Engineer: What is the target?

Analyst: A calponin-homology (CH) domain-containing protein from Protostomia, possibly just one domain of it. The site combines a largely hydrophobic helical surface with a loop near the N-terminus. All structures and binding effects here are computed, not measured.

Engineer: The target sequence is QNVNVTNFSSSWNDGMAFCAIVHHFLPNSFDYTSLDPQNTRHNFTLAFDIAEKQASIPRLLDVEDMVMMKNPDWKCVFMYVESMYRAFMINKTHQLVSTSPPPSSSSSS

The starting design, an 80-residue minibinder, is RSLFLRFMSALEMVKELFLEEGPEGEEKFANFAVGEFKNYLDDIDLSDEEERREMYEYFEENKDDPVIQRLRAVLEERLQ

A model of the two together, with the target as the first chain:
Amino acid sequence: QNVNVTNFSSSWNDGMAFCAIVHHFLPNSFDYTSLDPQNTRHNFTLAFDIAEKQASIPRLLDVEDMVMMKNPDWKCVFMYVESMYRAFMINKTHQLVSTSPPPSSSSSS
Amino acid sequence: RSLFLRFMSALEMVKELFLEEGPEGEEKFANFAVGEFKNYLDDIDLSDEEERREMYEYFEENKDDPVIQRLRAVLEERLQ
């Protein structure tokens, strides 16, 4: 919601699209409904931090560069989005810790 | 691996967001994909036969997808 992606450039300049991707695969990592499109630095920082820490996605985009640009370089954007694709849909690195979902009967009891 | 396949992977990632919006999202994705593919074609060397062959091979593998059909039409127009 609040995400209208029409390109790989200006549509990404408030960080909400990056947050939407991260939330789609990591819905418990943050509260998407609390985001404000006007808090662009926060949105970029949140998305890139979570993507790196929880899905091992490399930080190909710099928060300060993104904040300064009204029209981010479309090639840089799609390359980062491709790295998200590899992590989330191919390698599933965000699921690596999920090899131990609560065992139905085990140790935390 | 190849720049084209990476570009197509990025499109696939974005497609996941549009699919959450239902049928309206499909048309939005198609328009997005066409627009960005035009930018991609402006950035690469279309005289490179290997680039063209790779794209056509991908389009053939996915020829039933209406979005891919639109991308193929864009490429063919650029090659005229």
């Amino acid at each position: 919601q609040n995400v209208n992606v029409t390109n790989f450039s200006s549509s990404w300049n408030d960080g909400m699209a990056f947050c939407a991707i991260v939330h789609h695969f990591l819905p418990n990592s943050f509260d998407y409904t609390s985001l404000d499109p006007q808090n662009t630095r926060h949105n970029f920082t949140l998305a890139f931090d979570i993507a790196e820490k929880q899905a091992s996605i490399p930080r190909l985009l710099d928060v300060e560069d993104m904040v300064m640009m009204k029209n981010p370089d479309w090639k840089c954007v799609f390359m980062y989005v491709e790295s998200m694709y590899r992590a989330f849909m191919i390698n599933k690195t965000h699921q690596l810790v999920s090899t131990s979902p609560p065992p139905s009967s085990s140790s935390s009891s | 691996r190849s720049l084209f396949l990476r570009f197509m992977s990025a499109l696939e990632m974005v497609k996941e967001l549009f699919l959450e919006e239902g049928p309206e999202g499909e048309e939005k994705f198609a328009n997005f994909a066409v627009g960005e593919f035009k930018n991609y074609l402006d950035d690469i060397d279309l005289s490179d036969e290997e680039e063209r062959r790779e794209m056509y091979e991908y389009f053939e593998e996915n020829k039933d997808d209406p979005v891919i059909q639109r991308l193929r039409a864009v490429l063919e127009e650029r090659l005229q």

How do they meet?

Analyst: The binder's first helix lies across target Phe8, Ile21, Phe78 and Tyr85. Its second helix runs along the target loop from Val5 to Phe8 and reaches Trp74 and Lys75. Each trial is compared with the baseline, the best design so far.

Engineer: Is Phe7Leu/Lys28Ala/Asp43Ala expected to increase the binder's affinity?

Analyst: No, a large decrease is expected, and the binder cannot be placed reliably. In the baseline, binder Phe7 rests against target Phe8 and Phe78, Asp43 forms a salt bridge with target Lys75, and binder Lys28 has no lasting contact. Removing the ring or the charge could be costly, but this trial cannot separate them.

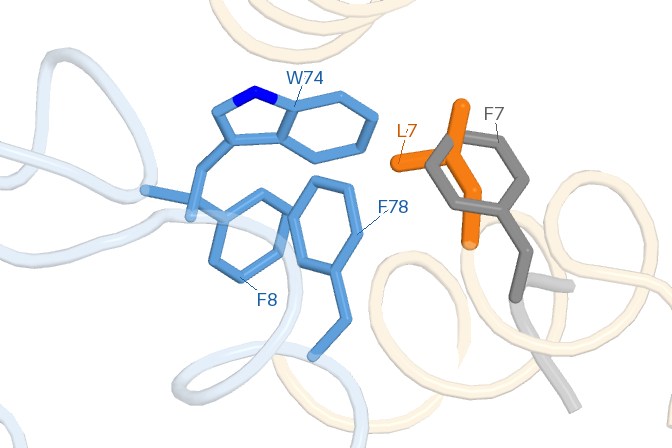
Phe7Leu near target Phe8, Trp74 and Phe78, with the old side chain gray, the new one orange and target residues blue. In every panel, a dashed line is a polar contact in that particular model; only those that persist from model to model count as bonds in the text.

Engineer: Does Arg6Lys leave binding intact?

Analyst: Yes, essentially untouched in the prediction. Lysine gives up arginine's salt bridge to target Glu82, but still lies against that residue and adds Met79, perhaps an even trade. The baseline stays.

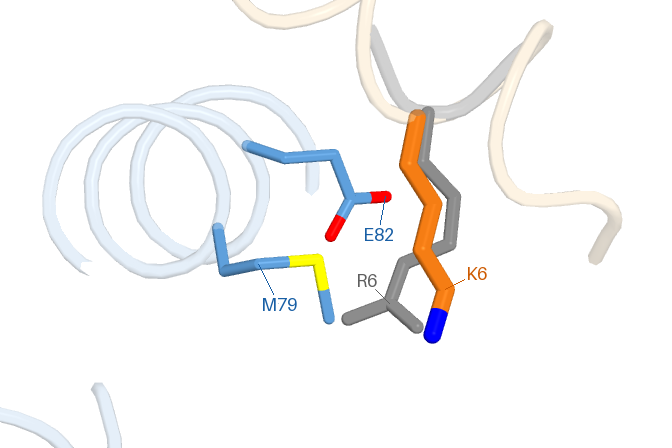
Arg6Lys beside target Met79 and Glu82.

Engineer: Does binding survive Leu3Phe/Arg6Glu/Tyr40Arg intact?

Analyst: No, it is predicted to weaken. Binder Phe3 and Arg40 each touch both target Trp74 and Phe78, where their predecessors touch one. However, Glu6 replaces the salt bridge with an acid beside target Glu82, and binder Glu36 loses its hydrogen bond to the target Phe8 backbone. Repulsion is plausible, though no substitution is isolated.

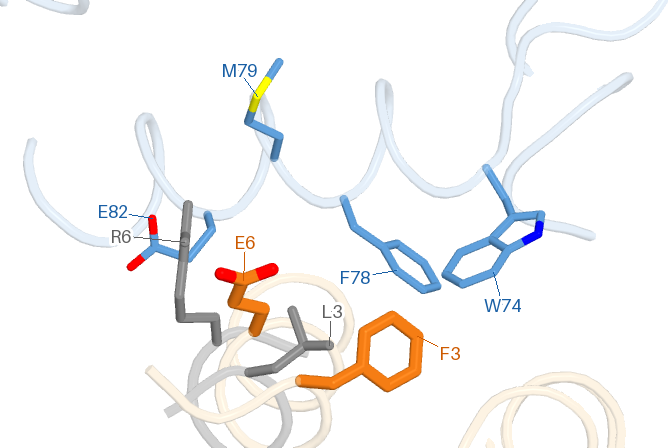
Leu3Phe and Arg6Glu with target Trp74, Phe78, Met79 and Glu82.

Engineer: Does the Arg6Lys/Ser9Arg/Asn39Arg variant retain less affinity than the baseline?

Analyst: No, it is predicted to hold more, and becomes the baseline. Binder Ser9 touches only target Tyr85, whereas Arg9 also reaches Glu82, taking over the salt bridge given up at position 6. Binder Arg39 lies on target Trp74, as asparagine does. The new bridge is an attractive explanation, but the gain belongs to the set.

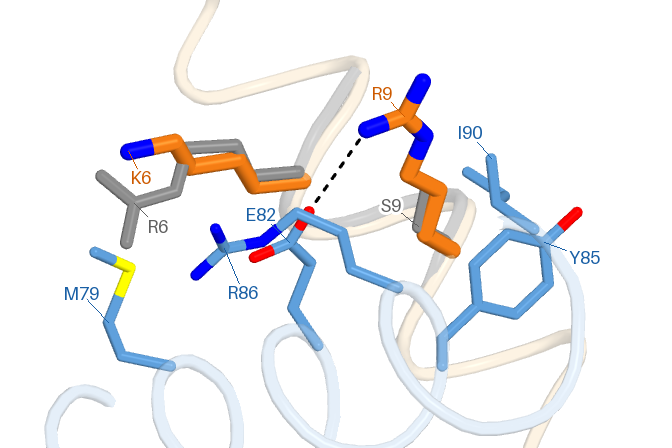
Ser9Arg and Arg6Lys with target Met79, Glu82, Tyr85 and Arg86.

Engineer: Is binding preserved in the Glu36Thr variant?

Analyst: No, predicted binding is reduced. Threonine still touches target Asn7 and Phe8, but the hydrogen bond to the Phe8 backbone disappears, probably because the shorter side chain cannot reach.

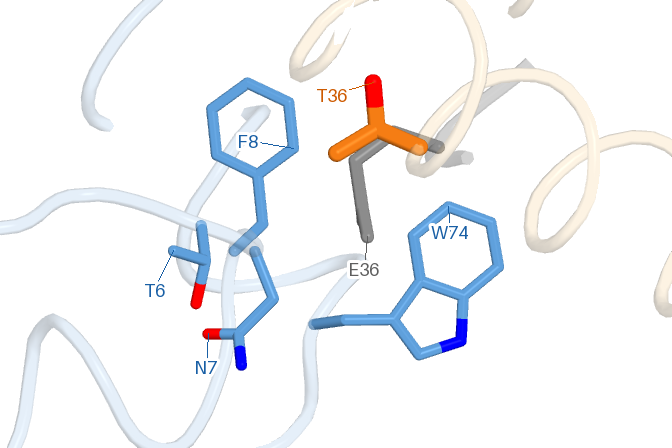
Glu36Thr with target Thr6, Asn7, Phe8 and Trp74.

Engineer: Does Leu17Lys push affinity up or down?

Analyst: Down, by the prediction. Leucine sits against target Ala20 and Ile21, while lysine only grazes Ala20, and binder Phe18 loses target Val5. A charged tip seems ill suited to this nonpolar patch.

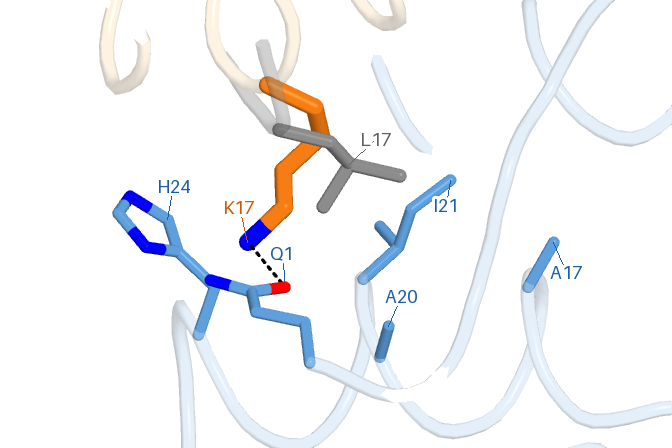
Leu17Lys near target Ala20, Ile21 and His24.

Engineer: Is Phe32Met expected to increase affinity?

Analyst: Yes, an increase is expected, and it joins the baseline. Both side chains cover the target loop from Val5 to Phe8. Binder Val14 now reaches target Val5, and binder Arg39 hydrogen-bonds to target Ser9. Flexible methionine may let its neighbours settle differently in this design.

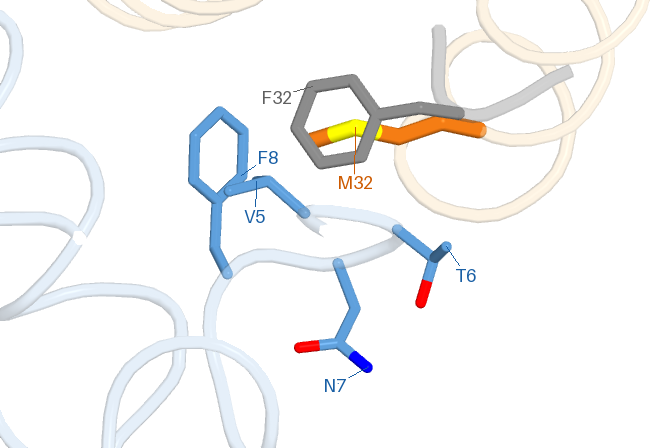
Phe32Met against target Val5, Thr6, Asn7 and Phe8.

Engineer: Does Met13Ile leave binding intact?

Analyst: No, it is predicted to impair binding. Methionine occupies a pocket of target Ile21, Phe25, Val81, Met84, Tyr85 and Met89. Isoleucine gains Phe88 but loses Val81, and binder Val14 loses target Phe8. Its branched shape may fit less well, despite a new hydrogen bond from binder Glu12 to target Tyr85.

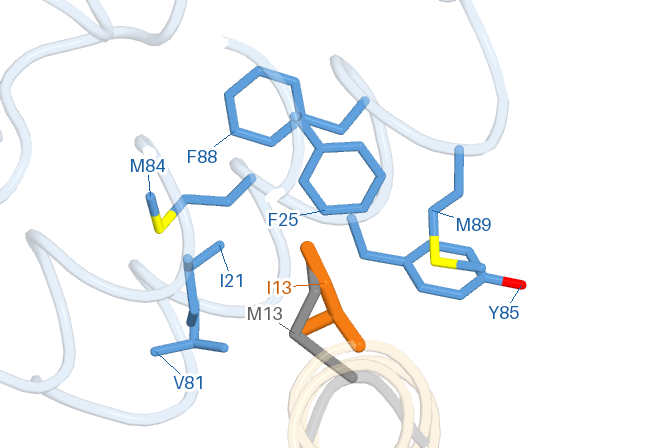
Met13Ile among target Ile21, Phe25, Val81, Met84, Tyr85, Phe88 and Met89.

Engineer: Does binding survive Met13Leu/Glu49Pro/Val67Thr intact?

Analyst: No, it weakens in the prediction. Leucine keeps all of methionine's partners, and binder positions 49 and 67, in the third and fourth helices, make no stable target contact before or after. The contacts do not explain this result.

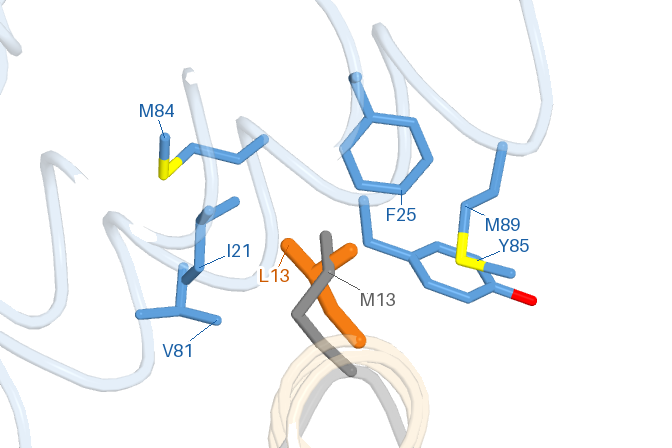
Met13Leu among target Ile21, Phe25, Val81, Met84, Tyr85 and Met89.

Engineer: Does the Arg9Val variant retain less affinity than the baseline?

Analyst: Yes, far less is predicted. Valine still touches target Glu82 and Tyr85 but cannot form the salt bridge, and binder Arg39 loses its bond to target Ser9. Arginine's pairing with Glu82 apparently outweighs its closeness to the positive target Arg86. Valine's low helix propensity may add to the cost.

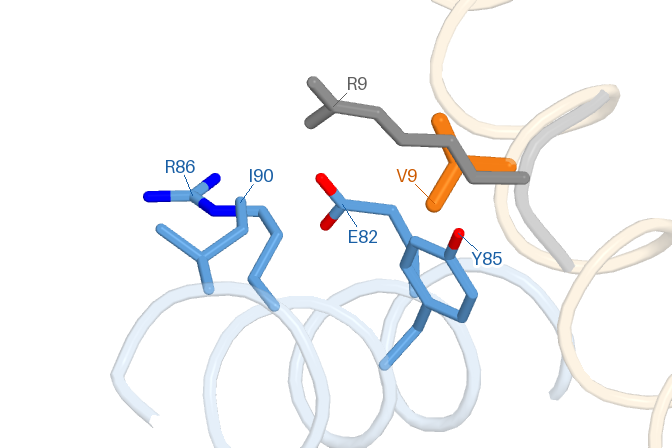
Arg9Val with target Glu82, Tyr85, Arg86 and Ile90.

Engineer: Is binding preserved in the Arg9Trp/Glu36Met/Arg39Tyr variant?

Analyst: No, predicted binding is greatly reduced, with no dependable placement of the binder. The replaced side chains supply the salt bridge to target Glu82 and hydrogen bonds to target Phe8 and Ser9. Losing those polar links together is a likely cause, though their shares are unknown.

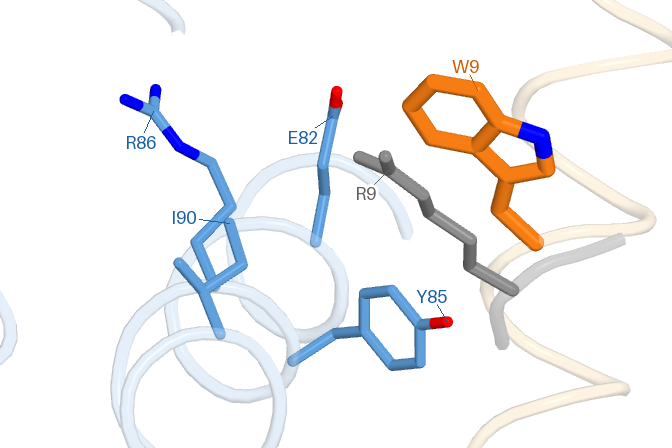
Arg9Trp with target Glu82, Tyr85, Arg86 and Ile90.

Engineer: What is your view on Tyr40Phe: affinity up or down?

Analyst: The prediction is down. Either ring rests on target Trp74, and binder Glu20 gains contact with target His24. Only a hydroxyl is removed, and the contacts do not show why it matters.

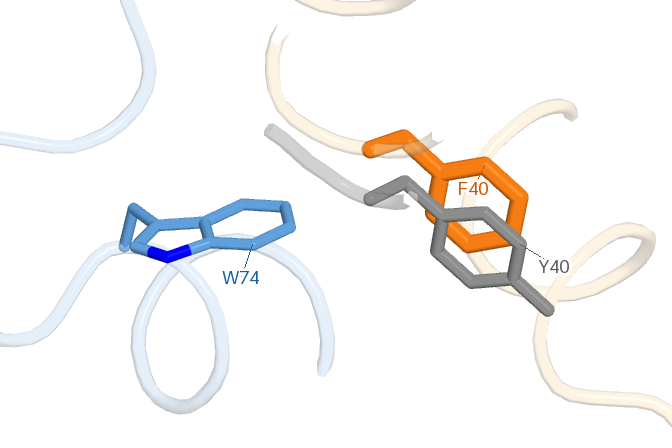
Tyr40Phe beside target Trp74.

Engineer: Is Leu17Val expected to increase affinity?

Analyst: Yes, a large increase is expected, making this the baseline. Leucine by now touches target Ile21, His24 and Phe25. Valine keeps Ile21 and His24, and binder Glu16 gains a hydrogen bond to that histidine. A smaller side chain that remains nonpolar may let the helix seat better.

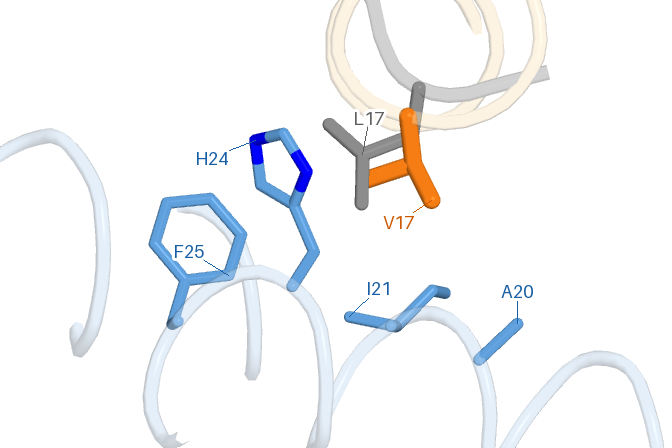
Leu17Val with target Ala20, Ile21, His24 and Phe25.

Engineer: Does Phe18Leu leave binding intact?

Analyst: No, it severely impairs predicted binding. The ring spans target Val3, Val5, Ala17, Ala20 and Ile21, while leucine merely brushes the valines. Binder Glu20 replaces Glu16 in bonding to target His24, and binder Val17 loses that histidine. Leucine appears too small to bridge the target's loop and helix.

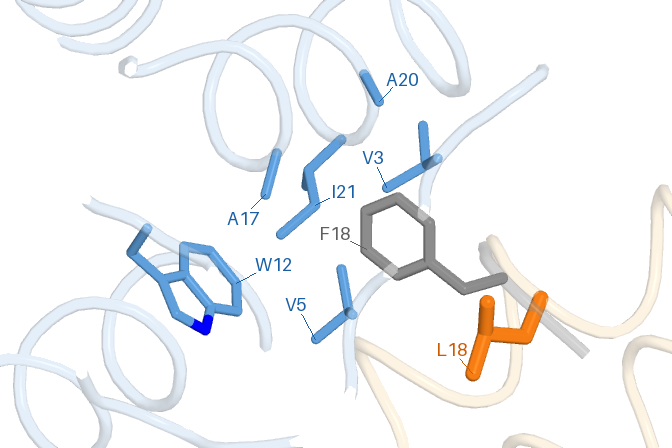
Phe18Leu with target Val3, Val5, Trp12, Ala17, Ala20 and Ile21.

Engineer: Does binding survive Met13Asn intact?

Analyst: No, it is predicted to weaken sharply, and no convincing complex emerges. Methionine's pocket, now including target Phe88, is largely hydrophobic. A short polar amide would probably underfill it and lack hydrogen-bond partners.

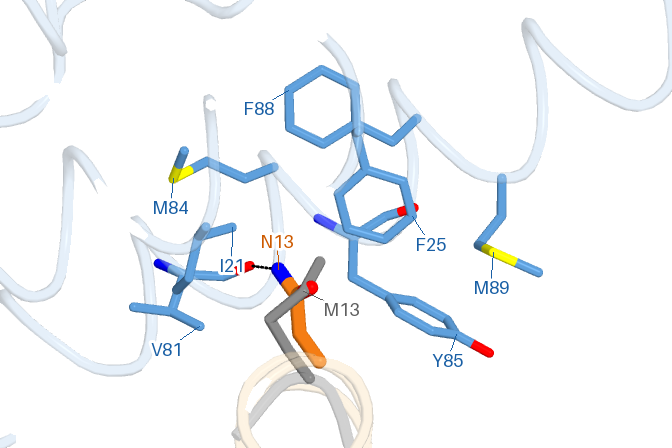
Met13Asn with target Ile21, Phe25, Val81, Met84, Tyr85, Phe88 and Met89.

Engineer: Does the Arg39Asn variant retain less affinity than the baseline?

Analyst: No, about the same is predicted, so arginine stays. Both residues touch target Trp74, and the bond to target Ser9 is already absent from this baseline. Arginine seems to add little here.

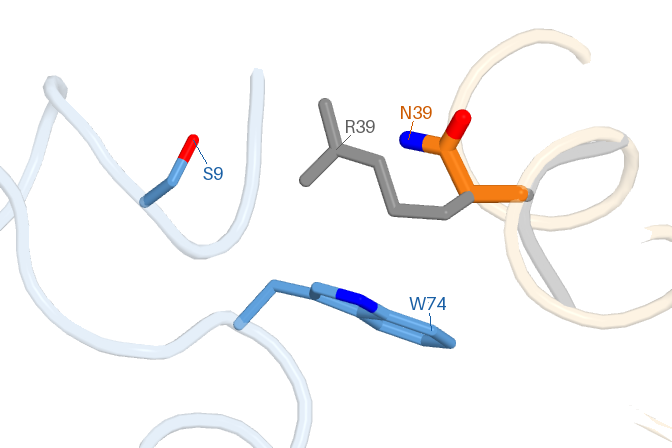
Arg39Asn near target Ser9 and Trp74.

Engineer: Is binding preserved in the Lys6Arg/Val17Leu/Arg39Asn variant?

Analyst: No, a reduction is predicted. Binder Arg6 bridges to target Glu82 but loses Met79 and lies near Arg86, while binder Asn39 keeps target Trp74. Leucine regains target Phe25, and binder Glu16 loses its bond to His24. The single-substitution trials make leucine the main suspect, though this combination cannot prove it.

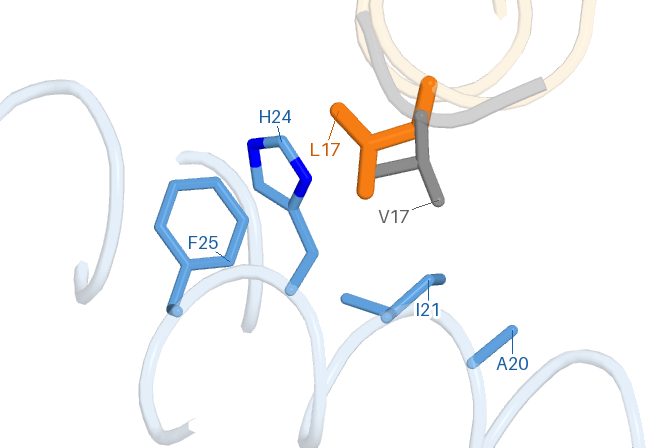
Val17Leu with target Ala20, Ile21, His24 and Phe25.

Engineer: Does Met32Phe push affinity up or down?

Analyst: Neither direction, the prediction suggests, so methionine stays. Both cover target Val5 through Phe8. Methionine's earlier advantage may depend on the surrounding design, which now has valine at position 17.

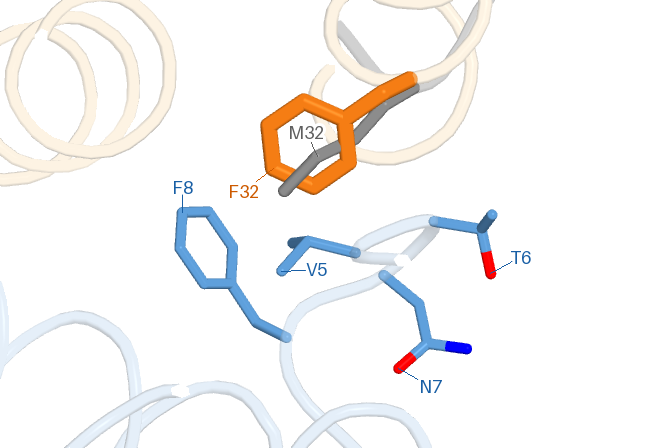
Met32Phe against target Val5, Thr6, Asn7 and Phe8.

Engineer: Which design comes out best overall?

Analyst: The one carrying Arg6Lys/Ser9Arg/Leu17Val/Phe32Met/Asn39Arg. It is predicted to bind far better than the start, with a confidently modelled interface. Its sequence is RSLFLKFMRALEMVKEVFLEEGPEGEEKFANMAVGEFKRYLDDIDLSDEEERREMYEYFEENKDDPVIQRLRAVLEERLQ

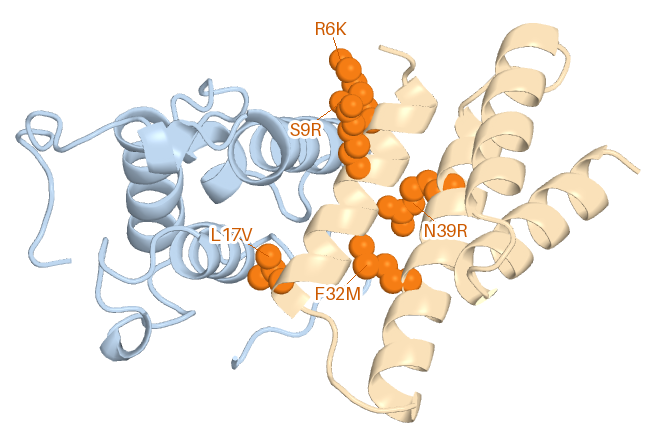
The whole final complex, with the target pale blue, the binder pale orange and side chains that differ from the start as orange spheres.

Engineer: What does this target want from a binder?

Analyst: The predictions favor a hydrophobic first helix with well-matched side chains: flexible Met13 in the pocket around target Val81 and Met84, small Val17 against target Ile21, and aromatic Phe18 between the target's loop and helix. Around these they favor binder Arg9 pairing with target Glu82, binder Glu36 reaching the target Phe8 backbone, and binder Tyr40 on target Trp74. Binder Phe7 and Asp43 are prudent to keep, though neither is tested alone.

There is latitude for lysine or arginine at binder position 6, methionine or phenylalanine at 32, and arginine or asparagine at 39. The predictions argue against polar or branched replacements at 13, lysine or leucine at 17, a smaller residue at 18, and giving up the salt bridge at 9 or the hydrogen bond at 36.